Q: The target is a DUF2147 domain-containing protein from Alphaproteobacteria: MTATARAAFMAMLLVAGARSAAADGALAGDVTGRWATPGVSAIVELSPCAAERSTLCGTIRWLWEAVDDKGRPRLDSRNADATLRSRPLLGLAILSGLKPRQAGGWEGRIYNPEDGQTYRATVSRHATDTLQIEGCVLFVCQKQVWWKASVLAEALR

The starting minibinder is: EEDQVKRLMKVLMKMLMEEAKENGFSPEEIEAMKKRYKPLFKKSKHKIKDLIDYLKRGEKDEKK

The predicted pose of the binder on its target:
Amino acid sequence: MTATARAAFMAMLLVAGARSAAADGALAGDVTGRWATPGVSAIVELSPCAAERSTLCGTIRWLWEAVDDKGRPRLDSRNADATLRSRPLLGLAILSGLKPRQAGGWEGRIYNPEDGQTYRATVSRHATDTLQIEGCVLFVCQKQVWWKASVLAEALR
Amino acid sequence: EEDQVKRLMKVLMKMLMEEAKENGFSPEEIEAMKKRYKPLFKKSKHKIKDLIDYLKRGEKDEKK
């Protein structure tokens, strides 16, 4: 059932982060741009939402697993809404409705196509080249660290 | 091209290990993860090459 990338993601669900709070604050401009999700399963671009420019959206621009086992583009096939299941994962907005928080950072929703569920999310700058993404359901929260795509591009030089 | 693949694989592994460290994994657990992911990266050279192509296009697009 779970692929290796899914197993790595699930392992992070069981581990609470034991680190100090990031000191760089939650500046709006610092979160836009392209970011690599854990294990570089995707590159996601954070930018103003087309439907509401005062909010930020995160859109999949590249996928490690871009095709299914039959070579067809991966679809949002686990979505709870059957009318949405035929849409491709590439180009899908998985972060949406991100609005500034008073305490800093951005708050909105993150959609996980692996389980078809949407979670309450916070997004904030973590360090010079990283974001922290925290997704929550009920009283359980998980943190991810996303890396700025330019860090990967620098390795090509 | 093969040098870029090797360099990118090293960065990808470093990023994965840094994420594990920040999530509280022990050095022993991190080493086990490294052993698990290294052969997966080697089997996935075509995906790493695709990532390289994507990153090169993104760099050109960001330069006006």

A: All structures here are modeled, so every effect on binding is a prediction, not a measurement.

Q: Would the binder bind better or worse after E18Y, R36K and F41W?

A: Neither, it should be similar, so the starting design remains the incumbent. On the binder's first helix, Tyr18 keeps the glutamate's contact with target Trp147 and adds Val145. On the second, Trp41 newly reaches target Trp64, while position 36 still has no stable contact.

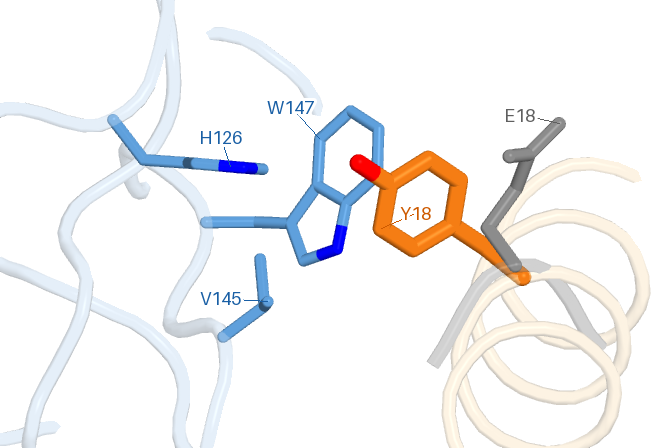
E18Y near target His126, Val145 and Trp147, with the old side chain gray, the new one orange and target residues blue. Only one of the repeated predictions is pictured each time, with dashes for its possible hydrogen bonds; some don't hold up in repeat predictions, and the text doesn't count them.

Q: How would binding shift with L12F, F41I and I52L?

A: It would likely weaken. Phe12 keeps the leucine's contact with target Val40 but trades Trp64 for Gly39. Position 41 stays disengaged, and 52 stays against target Leu156. The bulkier ring may fit poorly, though no replacement is isolated.

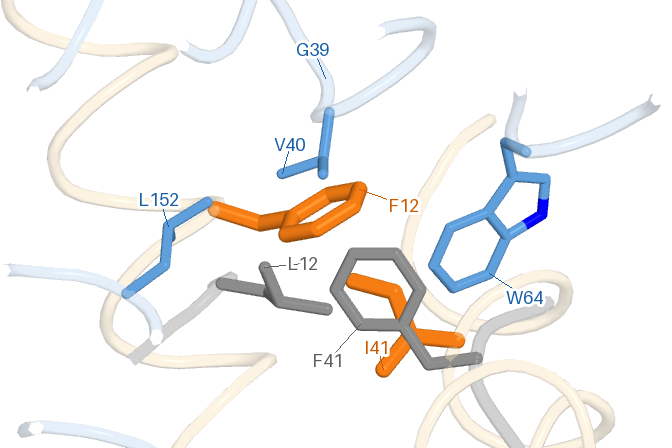
L12F and F41I with target Gly39, Val40, Trp64 and Leu152.

Q: Do E19H, F41W and L55D cost us any binding?

A: Yes, a large loss is predicted, and the binder shifts position. His19 adds target Met12, Lys143 and Gln144 to its Pro38 contact, and Trp41 reaches Gly39 and Trp64. Asp55 abandons target Leu152 and Leu156 for Ala153 and Arg34. A charge replacing that nonpolar packing is a plausible culprit.

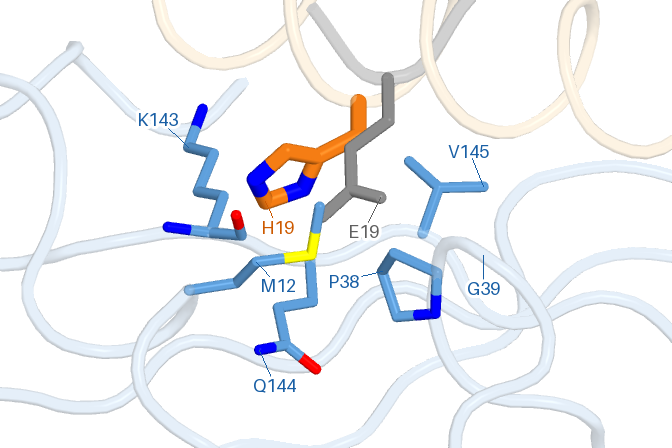
E19H with target Met12, Pro38, Lys143 and Gln144.

Q: Does the M15V mutant retain less affinity than the incumbent?

A: No, it is predicted to hold more, and becomes the incumbent. Val15 keeps the methionine's contact with target Trp147 but gives up Leu152, which binder Val11 now meets. The shorter side chain may let the first helix settle more comfortably.

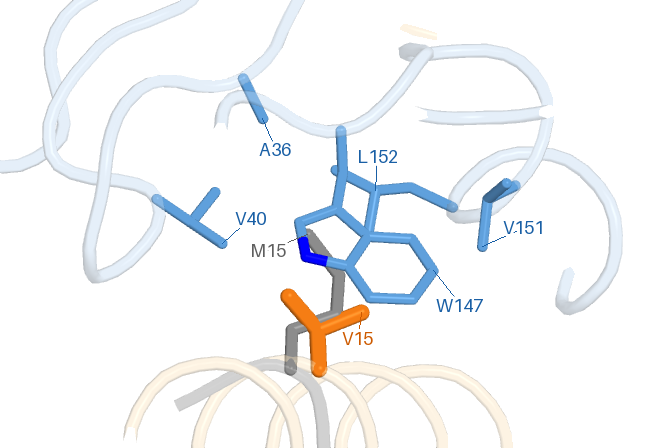
M15V with target Val40, Trp147, Val151 and Leu152.

Q: Would binding be better or worse after R7D, D50E and E62Q?

A: Worse, the models suggest. Asp7 still touches target Ala155 but lacks the arginine's hydrogen bond to its backbone. Glu50 loses the aspartate's hydrogen bond to target Trp62, and Gln62, in a binder loop, loses the salt bridge to target Arg34. Any of these could contribute.

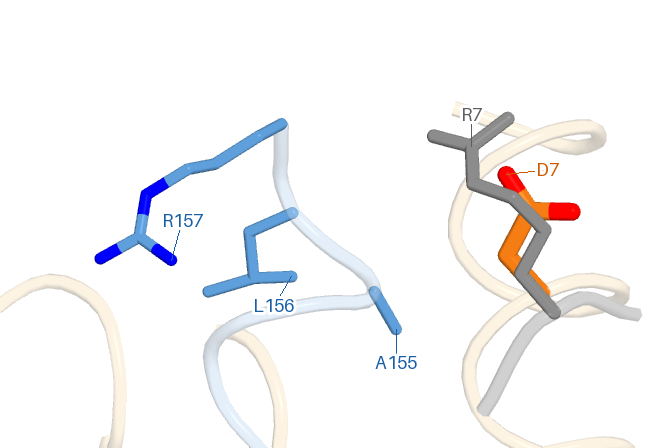
R7D with target Ala155, Leu156 and Arg157.

Q: How would binding shift if the binder took on E59Y?

A: It would probably not shift, and the incumbent stays. Glu59, late in the second helix, rests on target Ala153 and pairs with Arg157, whereas the tyrosine only grazes Arg34. A new hydrogen bond from binder Arg7 to the target's Arg157 backbone may compensate.

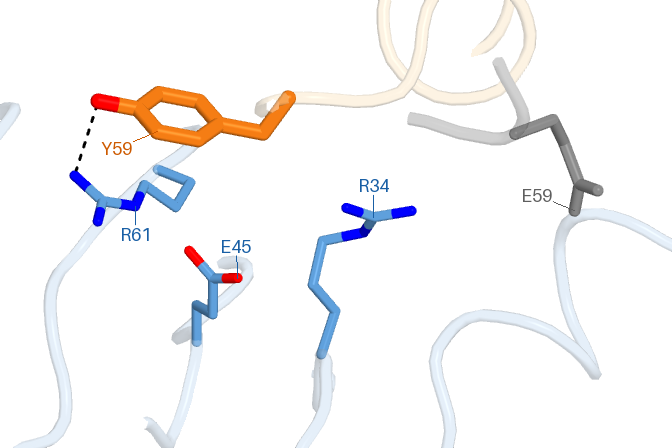
E59Y near target Arg34, Glu45 and Arg61, with the old binder overlaid on the new pose.

Q: Do V11A and D50S cost us anything?

A: No, the mutant is predicted to gain binding and becomes the incumbent. Val11 lies against target Val151 and Leu152, while alanine only brushes Leu152 and Ala155. Ser50 preserves the hydrogen bond to target Trp62 without a charge. Binder Leu55 gains target Ala153 and Leu156, so smaller side chains may improve the seating, though neither earns separate credit.

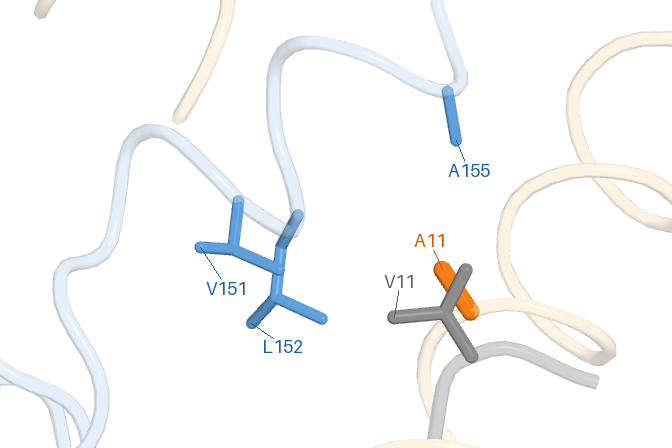
V11A with target Val151, Leu152 and Ala155.

Q: Does the mutant with L40R and L51N retain less affinity?

A: Yes, far less is predicted, and no reliable bound arrangement emerges. Binder Leu40 has no lasting target contact, but Leu51 sits against target Ile43 and Trp62, making its replacement the likelier cause.

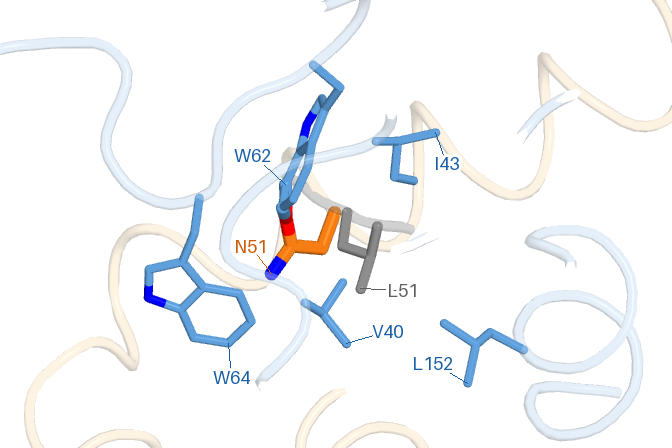
L51N with target Val40, Ile43, Trp62 and Trp64.

Q: Would binding be better or worse after L51N alone?

A: Much worse, by prediction, again without a dependable placement. This replacement suffices for the loss. Asparagine is near leucine in size, but its amide needs hydrogen-bond partners that the largely nonpolar surface of target Ile43 and Trp62 probably cannot supply.

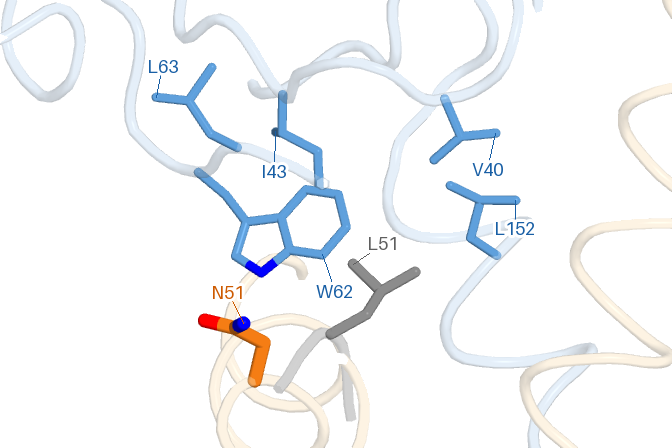
L51N with target Val40, Ile43, Trp62 and Leu63.

Q: How would binding shift with L55K?

A: It would likely weaken sharply, leaving the binder's position uncertain. Leu55 nestles against Leu152, Ala153 and Leu156 on a target helix. Since the Asp55 mutant also fares badly, this patch seems to reject either charge.

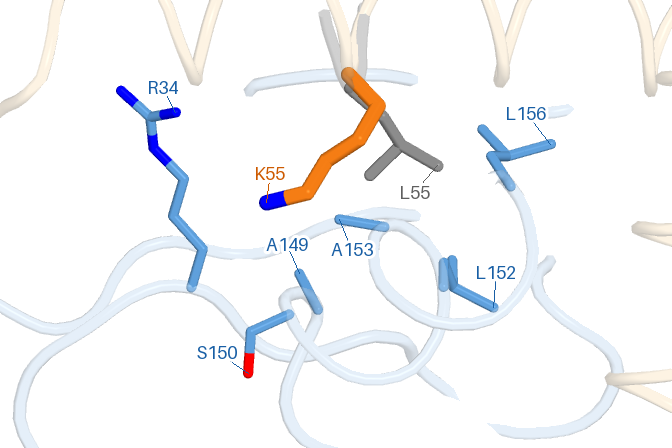
L55K with target Leu152, Ala153 and Leu156.

Q: Does E18Y by itself cost us anything?

A: Yes, binding is predicted to fall. Glutamate and tyrosine both lie against target Trp147, so the contacts do not explain the loss. The earlier neutral result involves other replacements and a different incumbent.

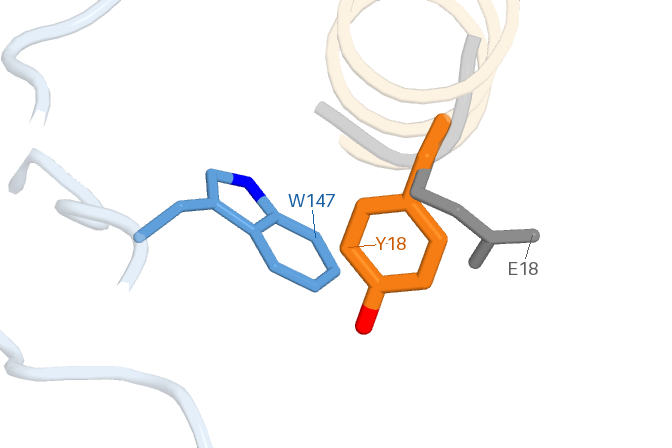
E18Y beside target Trp147.

Q: Does the mutant with Y54F, G58A and E59Y retain less affinity?

A: No, it is expected to hold more, and becomes the incumbent. Phe54 keeps the tyrosine's packing against target Arg34, Ile43, Arg61 and Trp62. Ala58 rests on Arg34 and hydrogen-bonds to it through the backbone, where glycine hardly reaches. Tyr59 gives up the Arg157 salt bridge, keeps Ala153, and adds Arg34 and Ser150, including a hydrogen bond to the serine's backbone. E59Y alone is neutral on an earlier incumbent, so the ring may need these neighbors, but the credit belongs to the set.

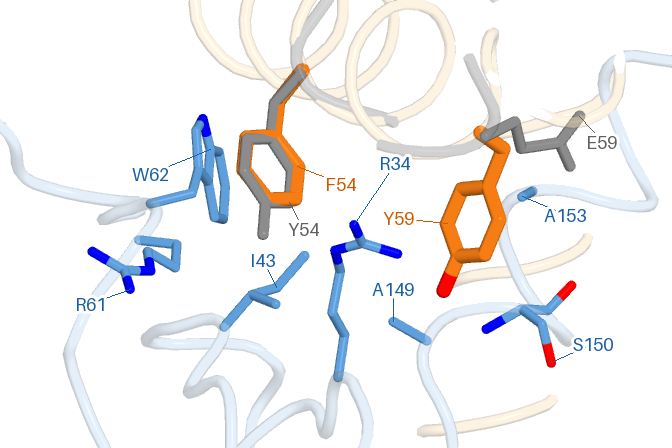
Y54F and E59Y with target Arg34, Ile43, Trp62, Ser150 and Ala153.

Q: Would this incumbent bind better or worse after L51N?

A: Far worse, apparently, with no trustworthy model of the complex. The improvements nearby do not seem to make Leu51's contact with target Trp62 dispensable.

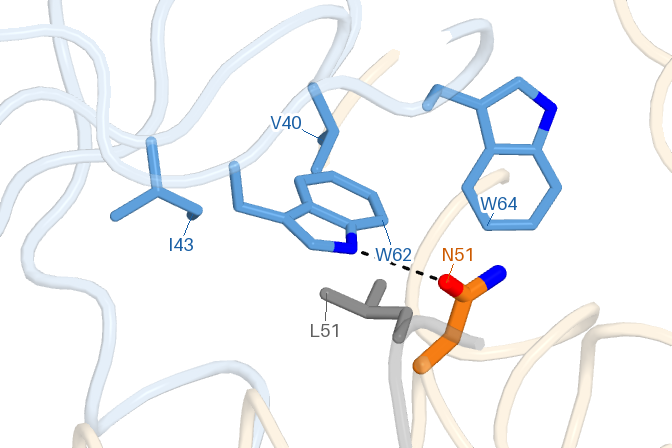
L51N with target Val40, Ile43, Trp62 and Trp64.

Q: How would binding shift with L12M and L51N?

A: It would likely weaken greatly, and the placement is unresolved. Binder Leu12 touches target Val40 and Leu152. Methionine is also nonpolar, but L51N alone does comparable damage and masks its effect.

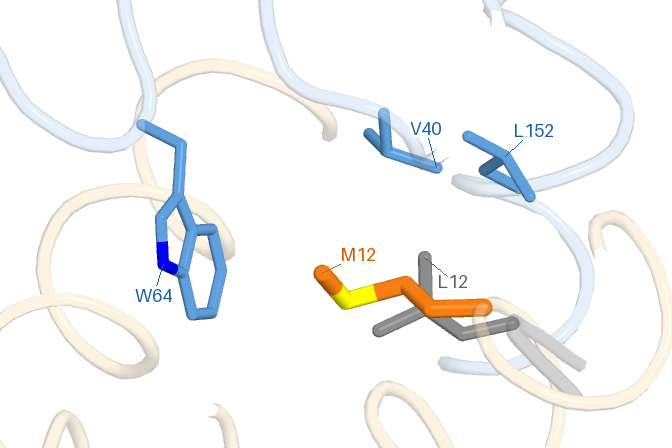
L12M with target Val40, Trp64 and Leu152.

Q: Do L16I, E19Q and L51N cost us anything?

A: Yes, a heavy loss is predicted, with no convincing bound model. In the incumbent, Leu16 touches target Gly39, while Glu19 touches Pro38 and hydrogen-bonds to the Gly39 backbone. With L51N present, neither first-helix replacement can be judged.

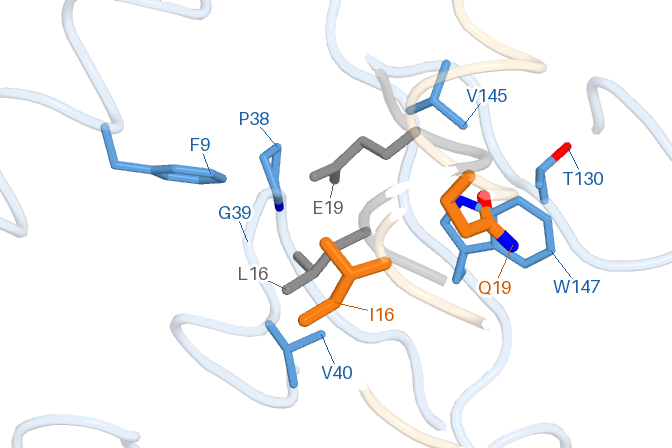
E19Q and L16I near target Pro38, Gly39 and Val40, with the mutant overlaid on the earlier design's pose.

Q: Does the mutant with K38A and D61I retain less affinity?

A: No, it should retain about the same, so neither replacement is kept. Binder position 38 stays disengaged. In the binder's loop, Ile61 reaches target Ala153, Leu156 and Arg157, where aspartate has no persistent contact, yet no benefit shows.

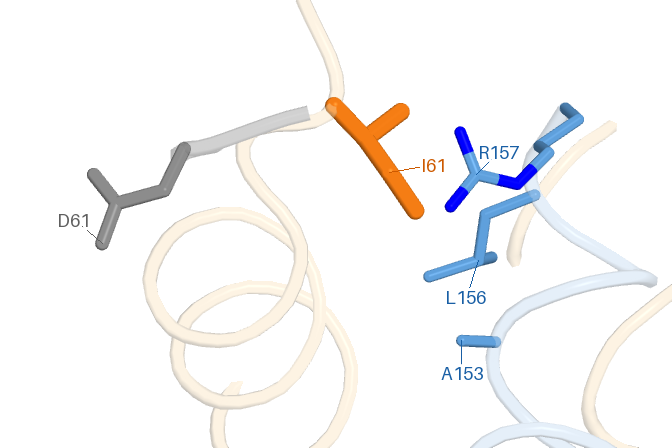
D61I with target Ala153, Leu156 and Arg157, with the old binder overlaid on the new pose.

Q: Would binding be better or worse after L16I alone?

A: Neither, it should be similar, and the incumbent stays. Both side chains rest on target Gly39, which apparently accepts either branching pattern.

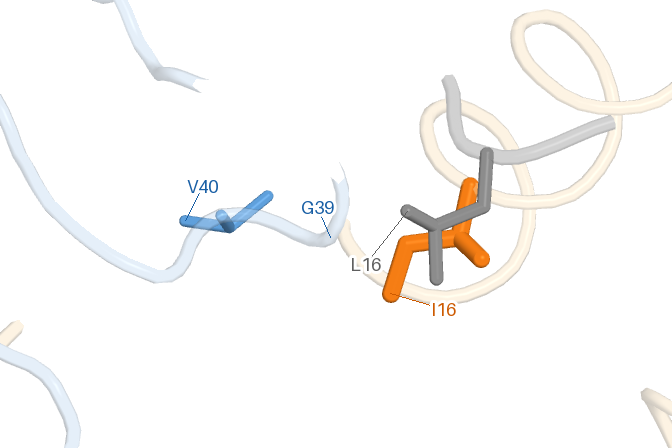
L16I with target Gly39 and Val40.

Q: Which design comes out best overall?

A: The one carrying V11A, M15V, D50S, Y54F, G58A and E59Y, predicted to bind far better than the start, with a confidently modeled interface: EEDQVKRLMKALMKVLMEEAKENGFSPEEIEAMKKRYKPLFKKSKHKIKSLIDFLKRAYKDEKK

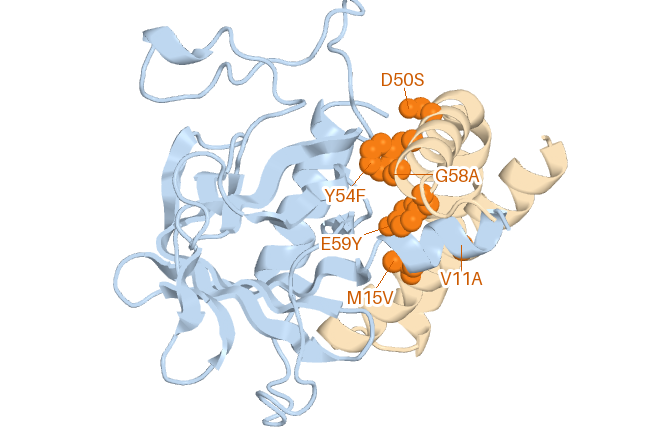
The final complex, with the target pale blue, the binder pale orange and side chains that differ from the start as orange spheres.

Q: What does this target want from a binder?

A: The predictions most clearly favor nonpolar side chains on the second helix: Leu51 against target Trp62, and Leu55 against Leu152, Ala153 and Leu156. Binder Phe41, Ser44, Lys47 and Ile48 surround target Trp64. Aromatic rings at 54 and 59, together with Ala58, suit the region around target Arg34.

On the first helix, they favor compact Val15 against target Trp147 and Leu12 against Val40, with small Ala11 helping in combination with Ser50. Hydrogen bonds from binder Arg7 to target Ala155 and from Ser50 to Trp62 look worth keeping.

They argue against asparagine at 51, charge at 55, tyrosine at 18 and, less certainly, phenylalanine at 12. Extra contacts alone do not ensure better predicted binding.